The starting design is a helical minibinder of 90 residues that rests mainly its third helix against a DUF1844 domain-containing protein from Verrucomicrobiota.

Target sequence: MKPQPINEQELSDATRREIYSKLFLDFVMQHAQTALALLGKMPGVKASTESEPIEMDPASAKALIDQLEMIREKTRGNLSAEERELLDRSIHALHKDFLNVMETQSSSTAPNAPDHA

Starting design: PSEETKRRVRELAEKSLERLGGDYEKFLEALQVYLASQPEFIVQMIEVSQAAEEFAGLEDAEEKLIEHLVENADYYLKALERFLEALEAQ

In silico complex, binder last:
Amino acid sequence: MKPQPINEQELSDATRREIYSKLFLDFVMQHAQTALALLGKMPGVKASTESEPIEMDPASAKALIDQLEMIREKTRGNLSAEERELLDRSIHALHKDFLNVMETQSSSTAPNAPDHA
Amino acid sequence: PSEETKRRVRELAEKSLERLGGDYEKFLEALQVYLASQPEFIVQMIEVSQAAEEFAGLEDAEEKLIEHLVENADYYLKALERFLEALEAQ
């Protein structure tokens, strides 16, 4: 027995909402992937040393994280639980990686450097 | 997460480890590569990598990583199911 559609307008609205939700989740995931790549944290096989390796750019990664934070604020109260959870977790995880990169860059210049003031 | 979900995630992680010869380093690398290849699991990939880095060099790193997956089982269940399926398809 197949479920009975309520009416065409309600079904169309539900389908559109599902499509937009998937697009929102993809938007967040794509931003997270790009930010992560700019932090040098994407695992995977480099194609070749002939090609330039992925260039680290923590400032651009930070800008992408800030964009996710801006979207979170502008969509406040207008996201499903799933959408809000992915967005919150993405921002939190990316912030941790950003801080780790900044700490690592500081440490790699001078481990226990006494003139660091 | 429920106790049932925690138990299932532990089972999936242990089966995946066993299929990779009980080799934690091989398991971690394969998991990270798989999750990174799946856009829907990018956050799980970031989080598992952060946990593994925290535990790197510890004698019980494997046990600590499995506990991380179990404590966050709602987040890892689907990813680990798909990972094990991918391993079994090889």

Along that helix, binder I42, V43, M45 and I46 cover a target surface that includes M29, L36, P43, S90 and A93. Around them, binder E47 and Y75 engage target R89, binder Q50 hydrogen-bonds to target D97, and binder E53 pairs with target K41.

All structures and binding effects here are computed, not measured. Each design is made from, and compared with, the best so far, called the reference.

## Design 1

Do E40G, Y75K and L87V compromise predicted binding? Yes, severely. Binder Y75 hydrogen-bonds to target R89, which lysine might repel, while binder E40 and L87 make little or no contact. No reliable pose emerges, and the three effects cannot be separated.

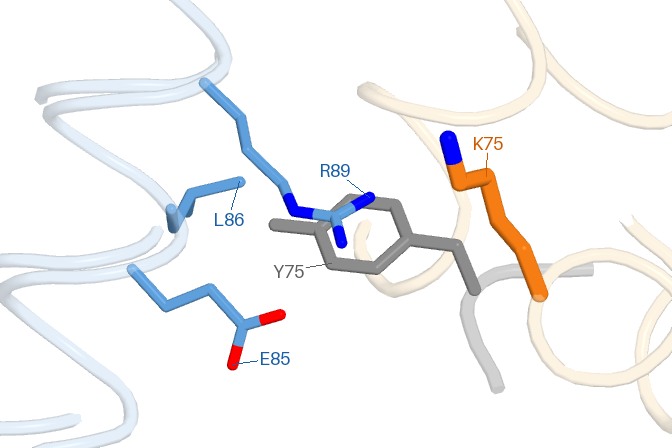
Y75K near target E85, L86 and R89, with the old side chain gray, the new one orange and target residues blue. Only one of the repeated predictions is pictured each time, with dashes for its possible hydrogen bonds; the discussion ignores those that don't recur across predictions.

## Design 2

Is a gain, a loss or no change predicted from Q50N and Y75F? A loss. The new pose is uncertain, but asparagine may be too short for glutamine's hydrogen bonds to target A93 and D97, and phenylalanine lacks the hydroxyl that bonds to target R89.

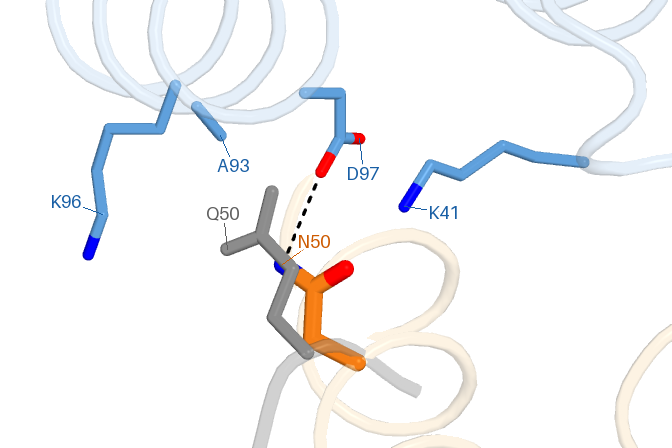
Q50N beside target K41, A93, K96 and D97.

## Design 3

What do I46R and E53V do to the modelled strength of the complex? They weaken it greatly, leaving no dependable pose. Arginine probably brings charge into isoleucine's nonpolar contact with target L36 and A93, and valine cannot keep the salt bridge to target K41.

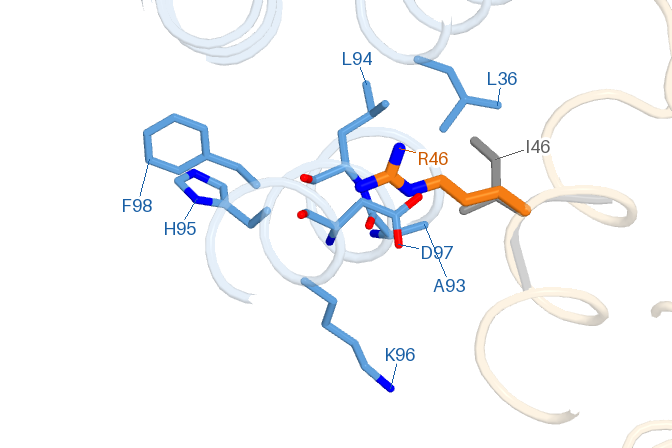
I46R overlaid on the reference pose, near target L36, A93, L94 and D97.

## Design 4

Is the M45W design predicted to be a stronger binder or a weaker one? A much weaker one. Methionine lies against target L36 and P43. Tryptophan's double ring may not fit there, though the pose is too uncertain to tell.

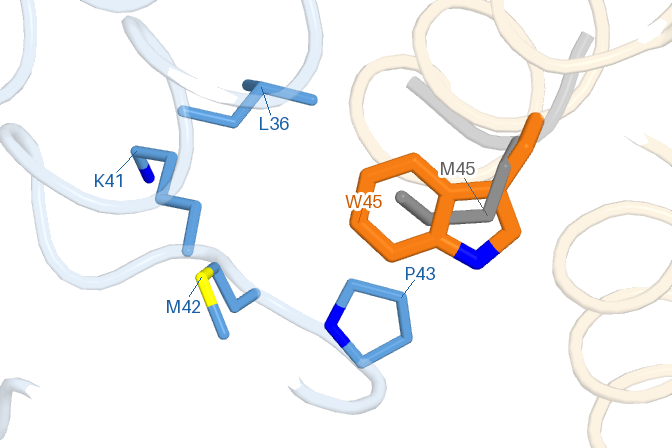
M45W among target L36, K41, M42 and P43.

## Design 5

Could you say whether E40D, I46V and Y75E favour predicted binding? No, they are strongly unfavourable. They shorten side chains near target M29 and L36 and remove the ring lying against target R89. Without a settled pose, the cause stays open.

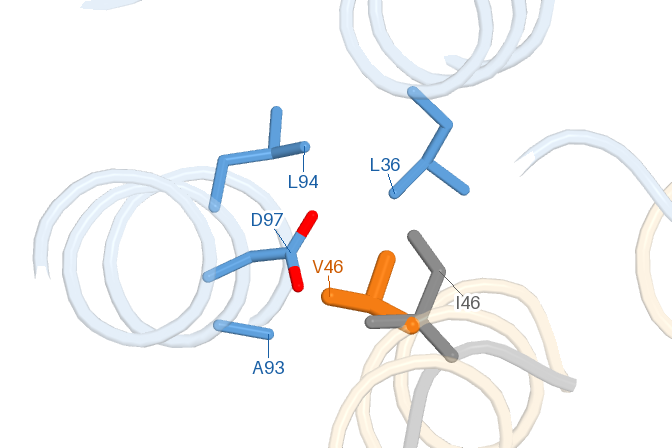
I46V with target L36, A93, L94 and D97.

## Design 6

Are E40Q and I46V harmful or helpful to the modelled complex? Harmful. Binder residue 40 still only grazes target M29, and valine keeps isoleucine's contacts with target L36 and A93. The contacts do not explain the loss, though valine may fill the space less well.

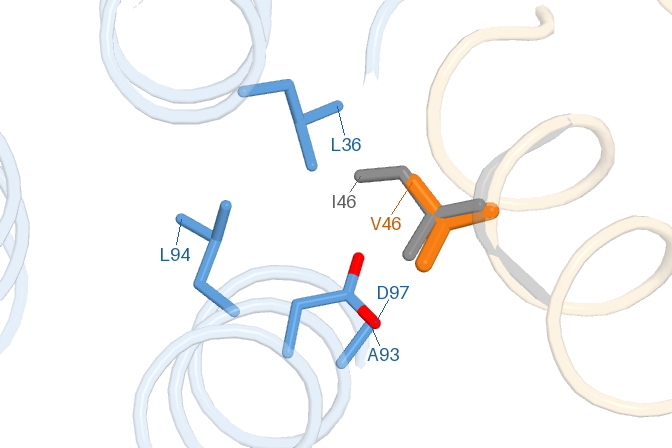
I46V facing target L36, A93, L94 and D97.

## Design 7

Is I42S expected to compromise binding? Yes, badly, and the binder cannot be placed with confidence. Isoleucine sits against target M29 and Q33, and small, polar serine probably leaves that surface uncovered.

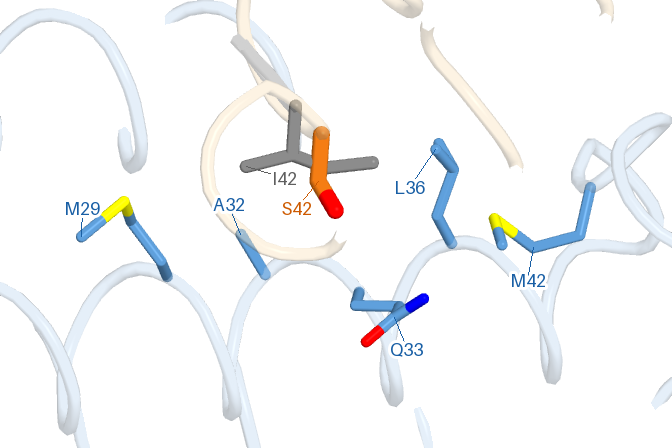
I42S near target M29, Q33, L36 and M42.

## Design 8

Gain, loss or no change in predicted binding from P39K? A gain. Proline in this binder loop only brushes target M29 and Q33. Lysine forms a salt bridge with target D26 and lies along target M29 and Q30, which likely helps by extending the interface. This design becomes the reference.

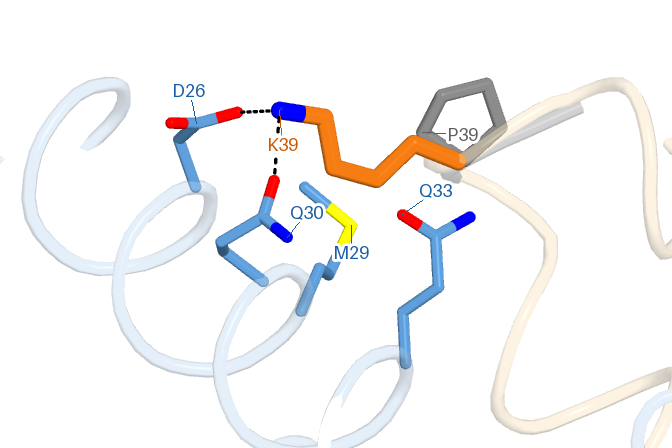
P39K with target D26, M29, Q30 and Q33.

## Design 9

What do I46M and K78D do to the complex's computed strength? They strengthen it, and both carry forward. Methionine touches target L36, A93 and L94, as isoleucine does in the reference, and binder residue 78 makes no lasting contact either way. A flexible side chain may fit better, but neither edit is isolated.

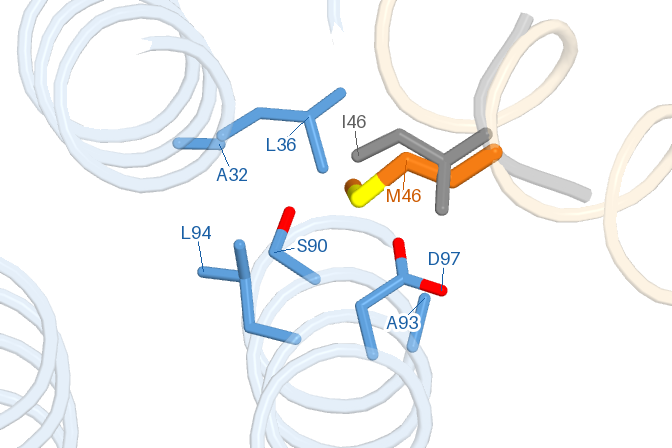
I46M among target L36, A93 and L94.

## Design 10

Does M45R give a stronger or a weaker predicted binder? A far weaker one. Arginine trades methionine's packing against target P43 for a hydrogen bond to the backbone of target K41. That bond apparently cannot offset the lost packing, or the added charge near a lysine.

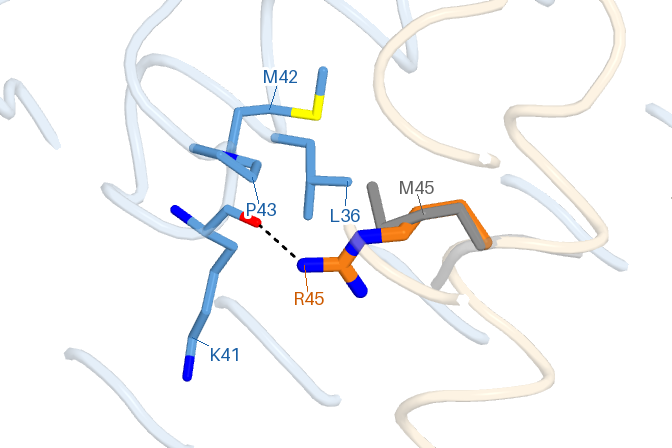
M45R beside target L36, K41, M42 and P43.

## Design 11

Would A36V, M46R and E47N be expected to favour binding? No, they are very unfavourable, and no clear pose results. Valine adds bulk by target P43, arginine puts charge where methionine meets target L36, A93 and L94, and asparagine cannot form the salt bridge with target R89. Any of these could contribute.

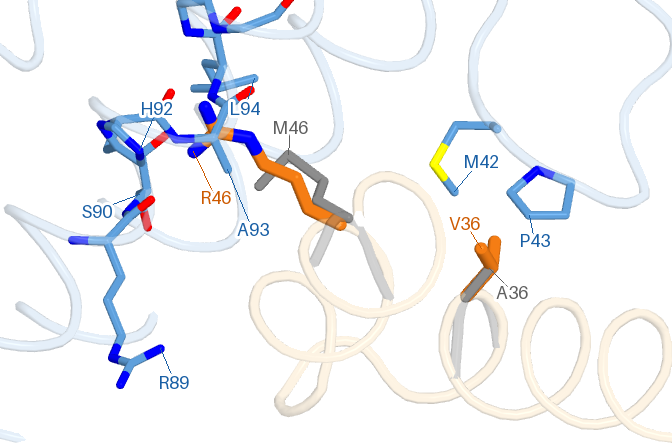
M46R and A36V overlaid on the reference pose, near target M42, P43, A93 and L94.

## Design 12

Is I42R predicted to harm or help the complex? It harms it greatly. Isoleucine nestles among target M29, A32, Q33 and M42. Arginine's placement is unresolved, but its failure alongside serine's suggests that this site needs a nonpolar side chain.

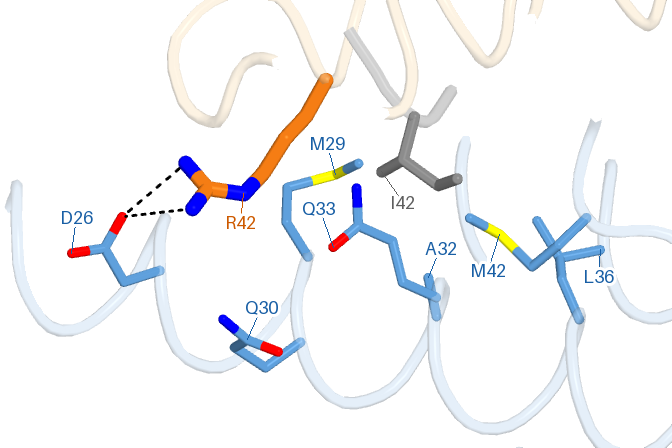
I42R among target M29, A32, Q33 and M42.

## Design 13

Do K39R and E47Q compromise computed binding? Yes. Arginine keeps the salt bridge to target D26 and adds a hydrogen bond to target Q33, while binder Y75 picks up target E85. However, glutamine reduces the salt bridge with target R89 to a hydrogen bond, which may outweigh those additions.

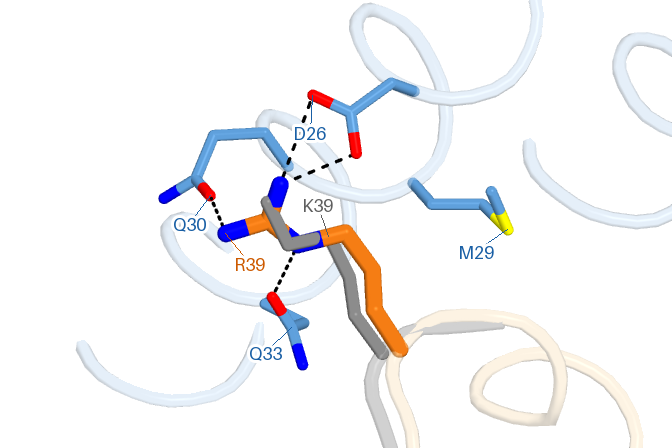
K39R with target D26, M29, Q30 and Q33.

## Design 14

Do S16A, M45Y and Y75F bring a predicted gain, a loss or no change? A gain, and all three join the reference. Binder Y45 keeps the contact with target P43, adds target L36 and hydrogen-bonds to the backbone of target K41. Binder F75 stays against target R89, which gains a hydrogen bond from binder N72, while binder residue 16 remains off the interface. Tyrosine's mix of packing and bonding is a plausible cause, but is not tested alone.

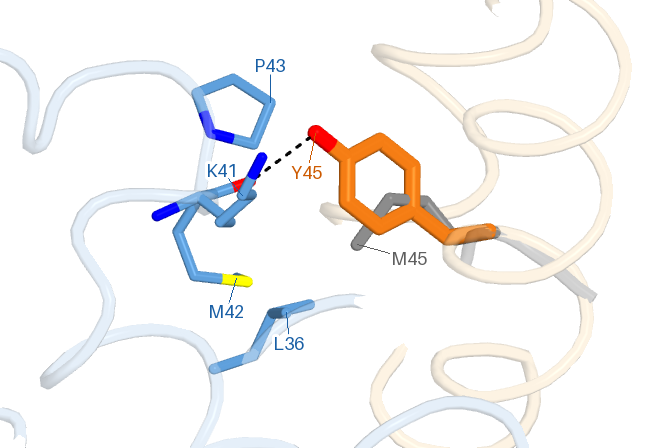
M45Y beside target L36, K41, M42 and P43.

## Design 15

What does M46L do to the predicted strength of the complex? It weakens it sharply. Leucine retains target L36 and A93 but loses target L94, suggesting that methionine's unbranched reach matters as well as its nonpolar character.

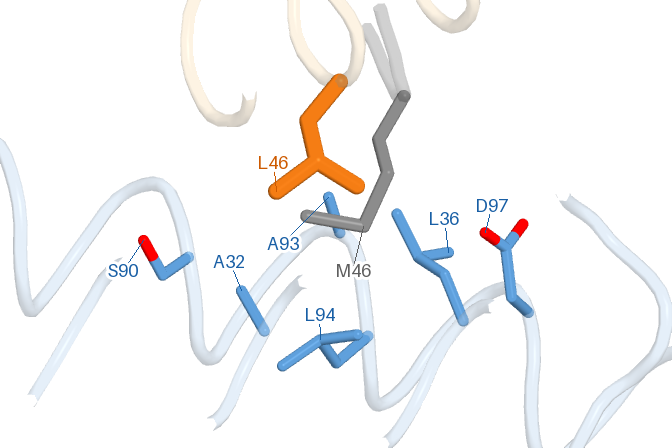
M46L facing target L36, A93 and L94.

## Design 16

With I42L and F75Q, is the modelled binder stronger or weaker? Much weaker. Leucine exchanges target M29 for A32, and glutamine replaces the ring against target R89, hydrogen-bonding to it and to target E85. Binder E53 gains a bond to target N100, but binder K39 and V43 lose some packing. The new bonds seem not to compensate for a poorer fit.

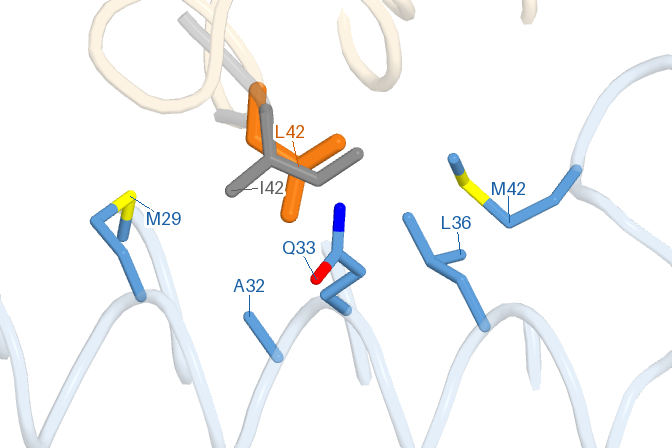
I42L among target M29, A32, Q33, L36 and M42.

## Design 17

Could you say whether E47K is favourable for predicted binding? No, it is highly unfavourable, with no trustworthy pose. Glutamate forms a salt bridge with target R89, so reversing the charge probably turns attraction into repulsion.

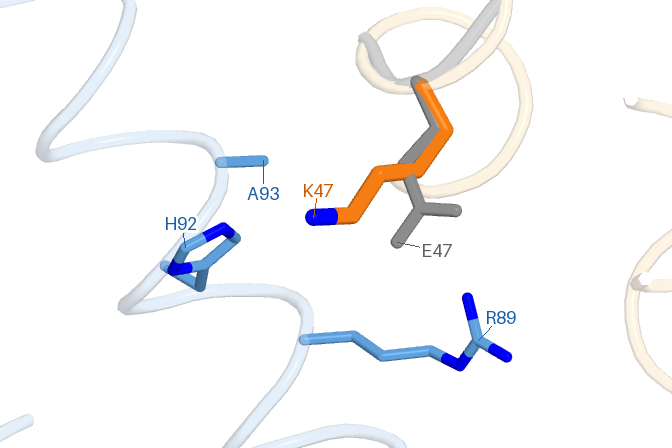
E47K overlaid on the reference pose, near target R89, H92 and A93.

## Design 18

Are V43R and M46R harmful or helpful to the computed complex? Very harmful. Valine rests on target L86, R89 and S90, and methionine on target L36, A93 and L94. The new pose is doubtful, but two long, charged side chains likely disrupt this close packing.

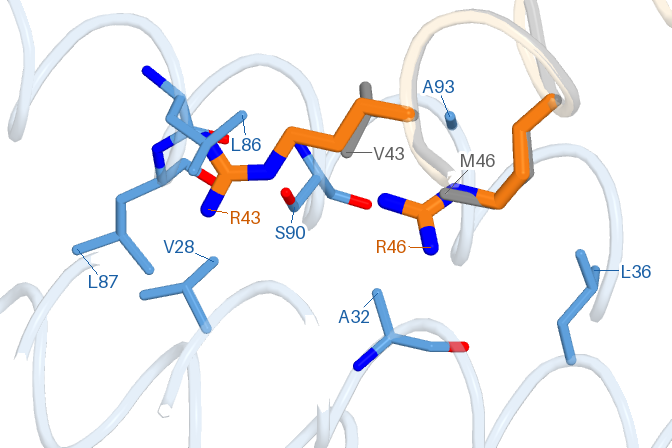
M46R and V43R overlaid on the reference pose, near target L36, L86, S90 and A93.

## What does this target want?

Design 14 is the best overall. It carries S16A, P39K, M45Y, I46M, Y75F and K78D, and is predicted to bind far better than the start, through a confidently modelled interface.

Final design: PSEETKRRVRELAEKALERLGGDYEKFLEALQVYLASQKEFIVQYMEVSQAAEEFAGLEDAEEKLIEHLVENADFYLDALERFLEALEAQ

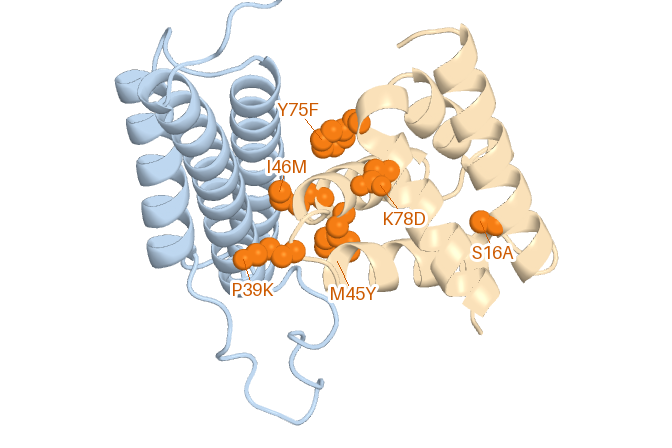
The final complex, with the target pale blue, the binder pale orange and side chains that differ from the start as orange spheres.

The predictions favour a closely fitted, largely nonpolar face on the binder's third helix: isoleucine at 42 against target M29, valine at 43 against target L86, and methionine at 46 reaching target L94. At binder position 45, the best design uses tyrosine, which both packs and hydrogen-bonds.

Around that core, they favour lysine at binder position 39 for target D26 and glutamate at 47 for target R89. Less directly, they support glutamine at 50 for target D97 and an aromatic ring at 75 against target R89.

They argue against arginine in the binder's core, serine at 42, tryptophan at 45 and a positive charge at 47. Even a mild swap, such as leucine for methionine at 46, can carry a large predicted cost.